How can an antibody grip a protein surface where acidic, basic and neutral polar side chains mingle with hydrophobic ones? Any polar group it buries gives up water and needs a partner in return. The target here is a translation elongation factor EFTu-like domain-containing protein, and the site consists mostly of strands, with some loop residues.

Target sequence: MEEEIGVVMHYFTKIGVAVVKIERGSLKVGDKIHIRGHTTDFTQLVESMQVEHEPIQEATPGQSIGLKVVERVREGDKVYKIIE

Starting antibody Fv: VH: DVQLQESGPSLVKPSQTLSLTCSVTGDSSTNRQISWIRKFPGNRLEYMGYVTNSGSTNYNPSLKSRISITRDTSKNQYYLDLNSVTTEDTATYYCANLIRFYWGQGTLVTVSA VL: DIVLTQSPATLSVTPGNSVSLSCRASQSVLTLFHWYQQKSHESPRLLIKYARVLESGIPSRFSGSGSGTDFTLSINSVETEDFGMYFCQQALKYPYTFGGGTKLEIK

Predicted starting complex, target first:
Amino acid sequence: MEEEIGVVMHYFTKIGVAVVKIERGSLKVGDKIHIRGHTTDFTQLVESMQVEHEPIQEATPGQSIGLKVVERVREGDKVYKIIE
Amino acid sequence: DVQLQESGPSLVKPSQTLSLTCSVTGDSSTNRQISWIRKFPGNRLEYMGYVTNSGSTNYNPSLKSRISITRDTSKNQYYLDLNSVTTEDTATYYCANLIRFYWGQGTLVTVSA
Amino acid sequence: DIVLTQSPATLSVTPGNSVSLSCRASQSVLTLFHWYQQKSHESPRLLIKYARVLESGIPSRFSGSGSGTDFTLSINSVETEDFGMYFCQQALKYPYTFGGGTKLEIK
């Protein structure tokens, strides 16, 4: 079961970090995510997140976060939280 | 460099509690998830469970009545207790962070009368 | 539990040749899937994470592919330090599970 929680706003290729706008739900370090778009389809655990270059442990709606990602993402890709 | 180190007795008698400590050094993160994994003679790996710094746990159902995983975040230590052991619990025990992929060196525990 | 079946159980290879190791899951694990190497008396060493992402510090002769239920670890031009055990692991559902291993040995 997957819940759409946000959208990719930007991707920094040099450091492998996506800017993700959180639109619903919540996201924590250790959560399982599925990122999907036209050219994007992969899953990963959330290793780290940051706001204003400071590590955070949980992200909530309204925040734009830096999310470390294991593969390239593109603007508009959707971020889903895998729920068991 | 992050290091995980298992410690505890190498020999435990049947029916006793196996107790191990995982010490984490070189990691500045504040939200860790530490898992315990064991490797039996014959190379079979079994995931035992995890604890987070907030105290959340998840145990393998096969061990649920016997296992407890706890932590002391002020010491950066994580503890495995396995009750009522038998010779079938003889294995090499590892602690690991499976989000960031750090493994301890492992410690062999033999359960024998 | 999600069962991971590795094949072959043993793979004999002459250094310089290429090999592929297989791991099949009893149900889809998407790409939440990892490959480890383990040599005698050592802890597991991560090679490939999330099905196809090469871990930092691992030689580029290692690669991974697959999604869902069928996964492959490829070693291009095997070197003598590559001999040992290889395990797959799924990270979709607790309890996490491991394959039974493939032993890579000199022919």
């Amino acid at each position: 079961m997957e819940e759409e929680i946000g959208v990719v706003m930007h991707y920094f290729t040099k450091i492998g970090v996506a800017v993700v706008k959180i639109e619903r739900g919540s996201l924590k370090v250790g959560d399982k995510i599925h990122i999907r778009g036209h050219t994007t389809d992969f899953t990963q655990l959330v290793e780290s997140m940051q706001v204003e270059h400071e590590p955070i442990q949980e992200a909530t709606p309204g925040q734009s976060i830096g999310l470390k990602v294991v593969e390239r993402v593109r603007e508009g890709d959707k971020v889903y939280k895998i729920i068991e | 460099d992050v290091q995980l180190q298992e410690s505890g007795p190498s020999l435990v008698k049947p029916s006793q509690t196996l107790s191990l400590t995982c010490s984490v050094t070189g990691d500045s993160s504040t939200n860790r998830q530490i898992s315990w994994i064991r490797k039996f003679p014959g190379n079979r790996l079994e995931y035992m469970g995890y604890v987070t710094n907030s105290g959340s746990t998840n145990y393998n159902p096969s061990l649920k009545s016997r296992i407890s995983i706890t932590r002391d975040t002020s010491k950066n230590q994580y503890y495995l207790d396995l009750n009522s052991v038998t010779t079938e619990d003889t294995a090499t025990y590892y602690c690991a962070n499976l989000i960031r992929f750090y493994w301890g060196q492992g410690t062999l525990v033999t359960v024998s009368a | 539990d999600i069962v991971l079946t590795q094949s072959p159980a043993t793979l004999s290879v002459t250094p310089g040749n290429s090999v592929s190791l297989s791991c099949r899951a009893s149900q889809s694990v998407l790409t939440l899937f990892h490959w480890y190497q383990q040599k005698s008396h050592e802890s597991p060493r991560l090679l490939i994470k999330y099905a196809r992402v090469l871990e930092s510090g691992i030689p580029s002769r290692f690669s991974g592919s697959g999604s869902g239920t069928d996964f492959t670890l490829s070693i291009n031009s095997v070197e003598t330090e590559d001999f040992g055990m290889y395990f797959c692991q799924q990270a979709l559902k607790y309890p996490y599970t491991f394959g039974g291993g493939t032993k890579l040995e000199i022919k």

Structures are modelled, and every effect on binding comes from calculation rather than experiment. Numbering runs sequentially along each chain, not by an antibody convention.

Q: The first trial applies VL Lys93→Arg/Tyr94→Arg to the starting design. In CDR-L3, Lys93 rests against target Glu84, and Tyr94 grazes target Lys32. What happens?

A: Computed binding goes up, and the pair becomes the running best. Arg93 makes only glancing contacts, but Arg94 forms a salt bridge and a backbone hydrogen bond with target Glu84, despite the like charge of nearby target Lys32. VH Arg100 also gains a salt bridge to target Glu47. Charge pairing plausibly helps, though neither mutation is tested alone.

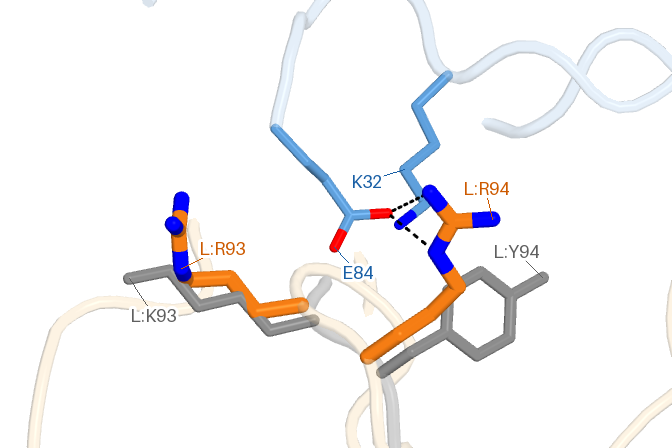
VL Lys93→Arg/Tyr94→Arg near target Lys32 and Glu84, with old side chains gray, new ones orange and target residues blue. Each close-up shows one of several predicted models, with close polar atoms joined by dashes; some don't hold up in repeat predictions, and the text doesn't count them.

Q: VL Thr31, in CDR-L1, hydrogen-bonds to target Thr43 through both backbone and side chain, while VL Arg94 pairs with target Glu84. How does VL Thr31→Ile/Arg94→Tyr fare?

A: Predicted affinity falls sharply, and no reliable pose emerges. Isoleucine lacks the hydroxyl and tyrosine the charge, so either loss could be responsible.

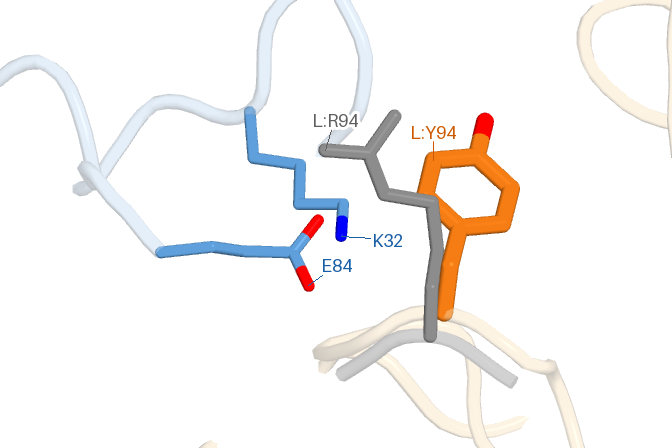
VL Arg94→Tyr, overlaid on the earlier pose, beside target Lys32 and Glu84.

Q: Next comes VH Leu98→Ile/VL Leu32→Glu. VH Leu98, in CDR-H3, brushes target Leu45. VL Leu32 nestles among target Lys32, Thr43, Gln44 and Leu45, its backbone hydrogen-bonded to Thr43. What is the effect?

A: The calculation strongly disfavors the pair and cannot place it with confidence. Burying a carboxylate where leucine sat is probably costly, even near a lysine, although the VH mutation may contribute.

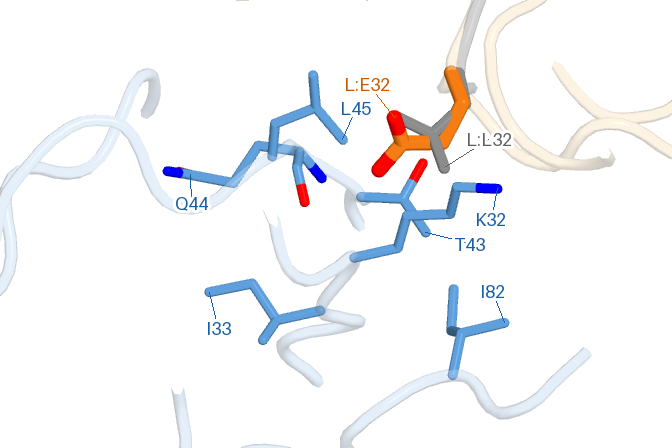
VL Leu32→Glu, superimposed on the earlier pose, among target Lys32, Thr43, Gln44 and Leu45.

Q: VL Val53, in CDR-L2, lies against target Val70. What does Val53→Tyr do?

A: Computed binding is essentially unchanged, and the running best stands. Tyrosine keeps the Val70 contact and hydrogen-bonds to target Glu71. Contacts around target Glu47 rearrange, with VL Lys49 replacing VH Arg100 in the salt bridge, so gains and losses may cancel.

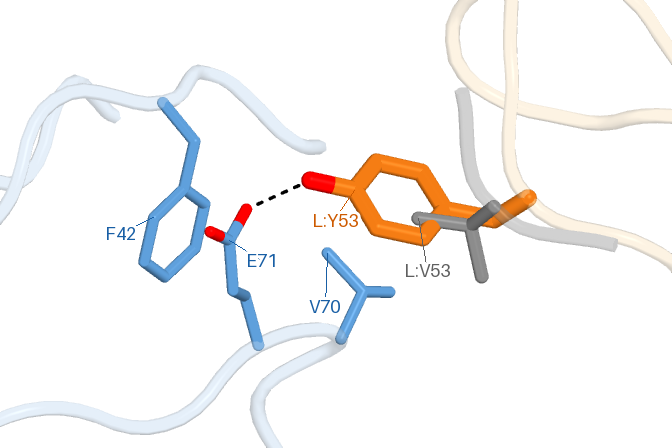
VL Val53→Tyr with target Phe42, Val70 and Glu71.

Q: VL Arg52 forms a salt bridge with target Glu71 and a hydrogen bond to the target Asp41 backbone. VL Leu32 sits between target Lys32 and Leu45. What about VL Leu32→Phe/Arg52→His?

A: This is predicted to impair binding severely, with no dependable pose. Histidine is shorter than arginine and mostly neutral, while phenylalanine may crowd the space that leucine fills. The two effects cannot be separated.

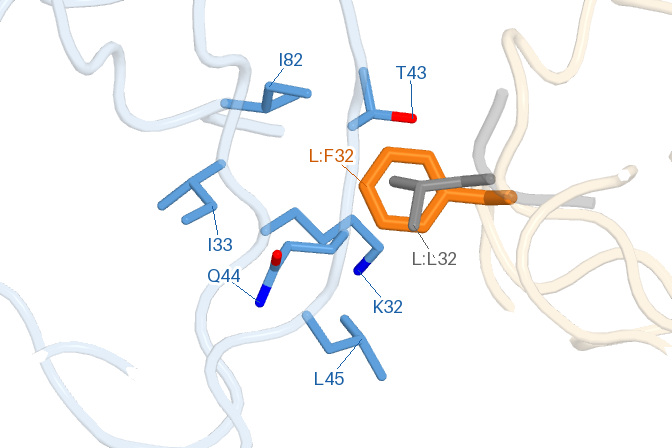
VL Leu32→Phe amid target Lys32, Thr43, Gln44 and Leu45.

Q: VL Leu30 leans on target Thr43, and VL Arg94 reaches target Glu84. Where does VL Leu30→Asn/Arg94→Val lead?

A: Computed binding goes down steeply, and the pose is uncertain. Asparagine offers less hydrophobic surface, and valine cannot form a salt bridge. Both pairs that remove Arg94 do badly, which suggests, without proving, that its charge matters.

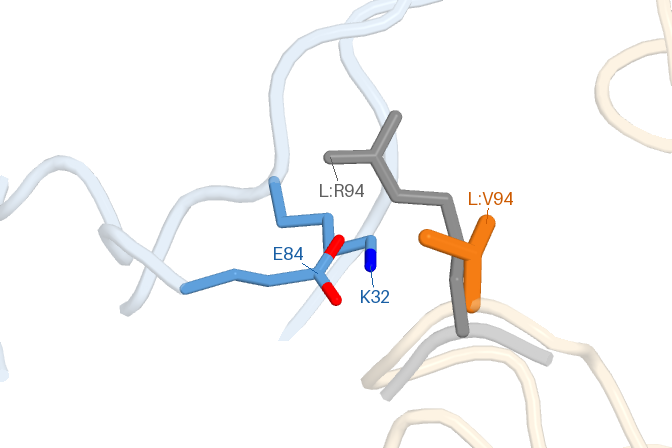
VL Arg94→Val, placed on the earlier pose, near target Lys32 and Glu84.

Q: VH Arg100, in CDR-H3, pairs with target Glu47, and VL Leu32 contacts target Lys32 and the Thr43–Leu45 stretch. What follows from VH Arg100→His/VL Leu32→Phe?

A: Predicted affinity falls a long way. His100 hydrogen-bonds to the target Glu47 backbone but makes no salt bridge. Phe32 additionally reaches target Ile82, yet loses the backbone hydrogen bond to Thr43. The ring may displace its loop, and the lost charge may also count.

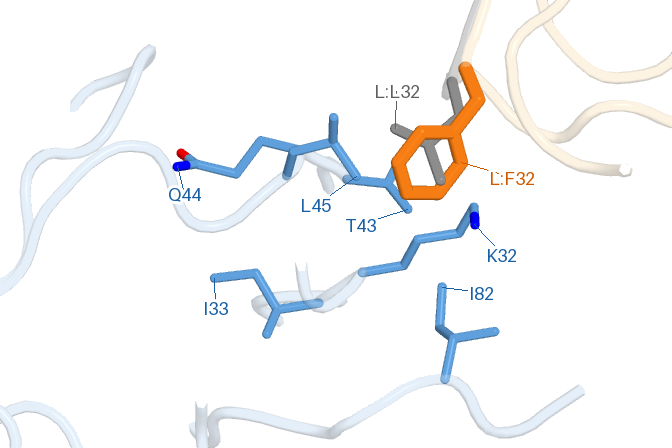
VL Leu32→Phe surrounded by target Lys32, Thr43, Gln44, Leu45 and Ile82.

Q: VL Thr31 hydrogen-bonds to both the backbone and side chain of target Thr43. How does Thr31→Asp compare?

A: It is heavily disfavored by the calculation, leaving no trustworthy pose. Like isoleucine earlier, aspartate lacks a hydroxyl that can both donate and accept hydrogen bonds, the likely requirement here. Nearby target Asp41 may also repel it.

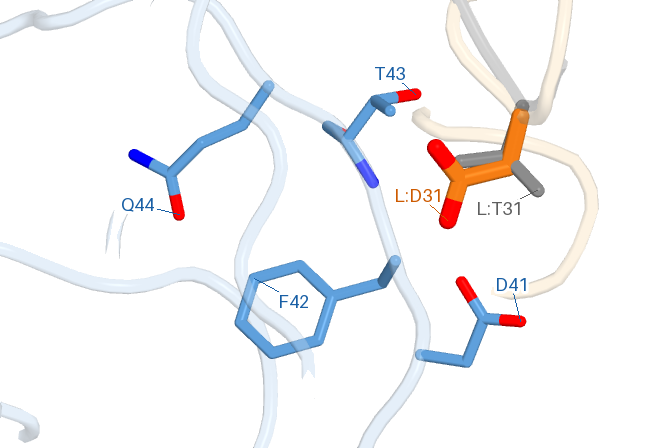
VL Thr31→Asp, overlaid on the earlier pose, along target Asp41 to Gln44.

Q: VH Gln33, in CDR-H1, has no consistent contact with the target. What comes of Gln33→Tyr?

A: Predicted affinity stays about level, so the mutation is not kept. The ring reaches target Gly30, but this added contact apparently contributes little.

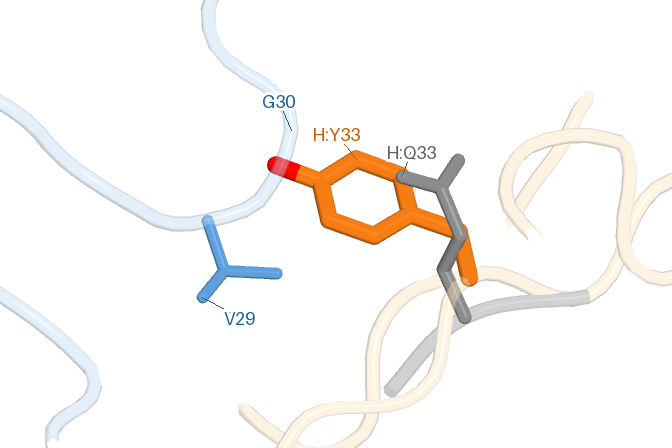
VH Gln33→Tyr beside target Val29 and Gly30.

Q: VH Leu98 skims target Leu45, which VL Leu32 also contacts along with target Lys32, Thr43 and Gln44. What does VH Leu98→Lys/VL Leu32→Val bring?

A: Computed binding goes down drastically, and no convincing pose is found. Valine may underfill the space, and lysine would put a charge near a hydrophobic side chain. Every replacement of VL Leu32 fares poorly, though always alongside another mutation.

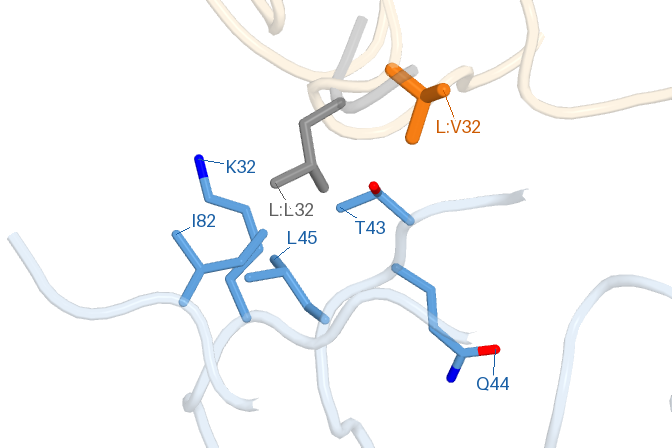
VL Leu32→Val with target Lys32, Thr43, Gln44, Leu45 and Ile82.

Q: VL Tyr50, in CDR-L2, lies on target Gln44 and Val70 and hydrogen-bonds to the target Leu45 backbone. What is predicted for Tyr50→Phe?

A: Predicted affinity falls markedly. The ring still contacts Gln44 and Val70, and now Leu45, but the hydrogen bond is gone. Since only a hydroxyl is removed, that bond is probably important.

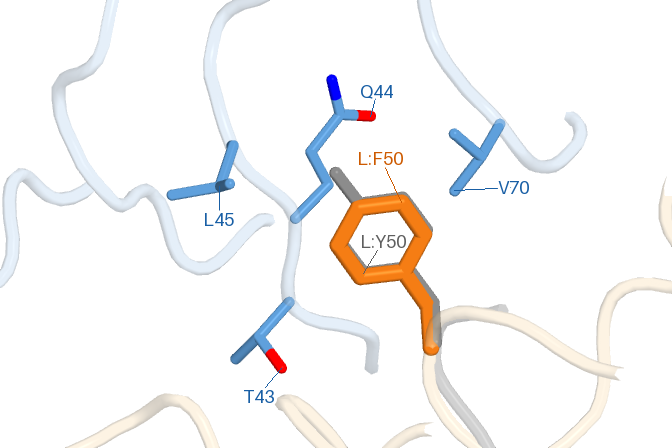
VL Tyr50→Phe against target Gln44, Leu45 and Val70.

Q: VH Ser29, in CDR-H1, makes no lasting target contact. How does Ser29→Ile turn out?

A: It is predicted to improve binding and joins the running best. Isoleucine makes no lasting contact either. VH Asn31 takes over from VH Arg32 against target Gln57, hinting at a shift in the loop, but the contacts do not explain the gain.

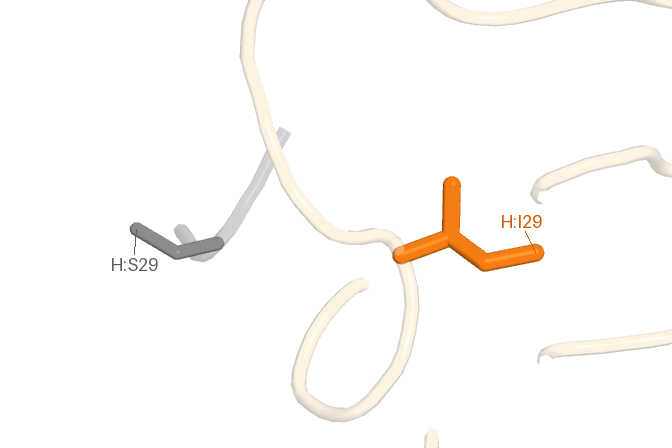
VH Ser29→Ile, with the old binder overlaid on the new pose and no target residue close enough to draw.

Q: VL Arg93 only grazes target Lys32 and Glu84. What happens with Arg93→Gly?

A: Computed binding goes down sharply, and the pose becomes unreliable. Such light contacts do not account for this. Glycine may loosen CDR-L3, or positive charge near Glu84 may matter.

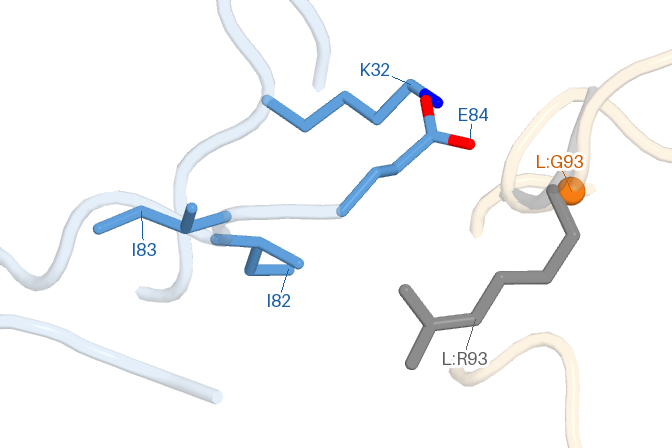
VL Arg93→Gly, set on the earlier pose, near target Lys32, Ile82 and Glu84.

Q: VL Ala91 brushes target Lys32, and VL Arg93 brushes target Lys32 and Glu84. What of VL Ala91→Gly/Arg93→Lys?

A: The pair is favored by the calculation and becomes the running best. Both residues keep the same faint contacts, leaving the reason unclear. Lysine preserves the charge and glycine might let the loop settle, but neither can take the credit alone.

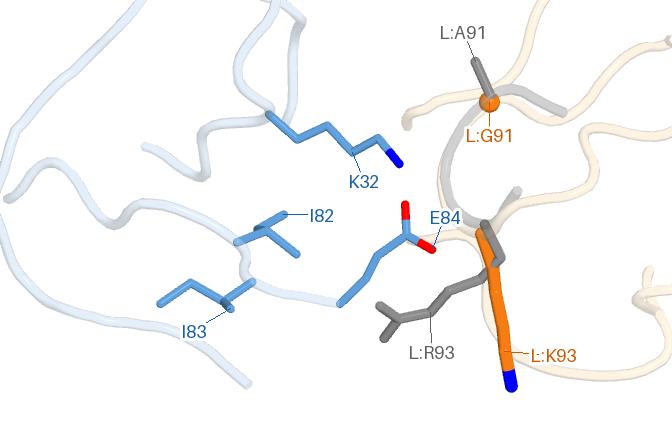
VL Ala91→Gly/Arg93→Lys near target Lys32, Ile82 and Glu84.

Q: VH Asn31 rests on target Gln57. What does Asn31→Tyr do?

A: Computed binding holds roughly steady, and the running best is retained. Tyrosine rests on the same glutamine, so its extra bulk seems to add nothing.

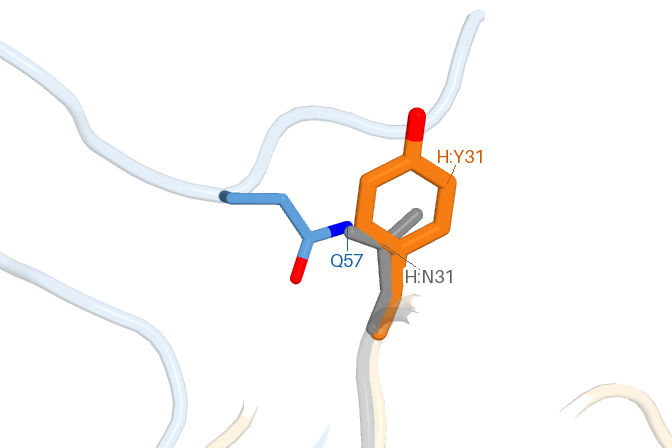
VH Asn31→Tyr beside target Gln57.

The best design overall carries VH Ser29→Ile and VL Ala91→Gly/Tyr94→Arg, with VL position 93 back to lysine. Its modelled interface is confident, and its predicted binding is far better than the starting design's.

Final sequence: VH: DVQLQESGPSLVKPSQTLSLTCSVTGDSITNRQISWIRKFPGNRLEYMGYVTNSGSTNYNPSLKSRISITRDTSKNQYYLDLNSVTTEDTATYYCANLIRFYWGQGTLVTVSA VL: DIVLTQSPATLSVTPGNSVSLSCRASQSVLTLFHWYQQKSHESPRLLIKYARVLESGIPSRFSGSGSGTDFTLSINSVETEDFGMYFCQQGLKRPYTFGGGTKLEIK

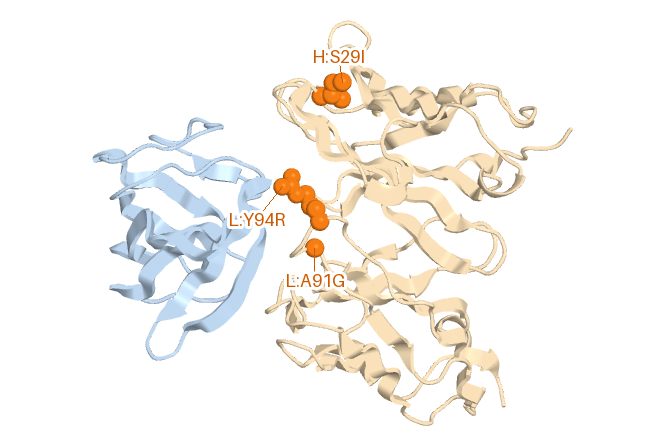
The final complex, with the target pale blue, the binder pale orange and side chains that differ from the start as orange spheres.

The predictions favor a binder that satisfies the target's Thr43–Leu45 strand with hydroxyls from VL Thr31 and Tyr50, the requirements best supported by single mutations. Paired mutations suggest keeping leucine at VL 32, and perhaps VL 30, along with arginines at VL 52, VL 94 and VH 100 to meet target Glu71, Glu84 and Glu47. The calculation also prefers isoleucine at VH 29 and a basic residue at VL 93, with the Gly91/Lys93 combination doing best.

On these predictions, avoid removing either hydroxyl, placing glycine at VL 93, or altering the size or charge of VL 32. Adding tyrosine at VH 31, VH 33 or VL 53 is tolerated but brings no computed gain.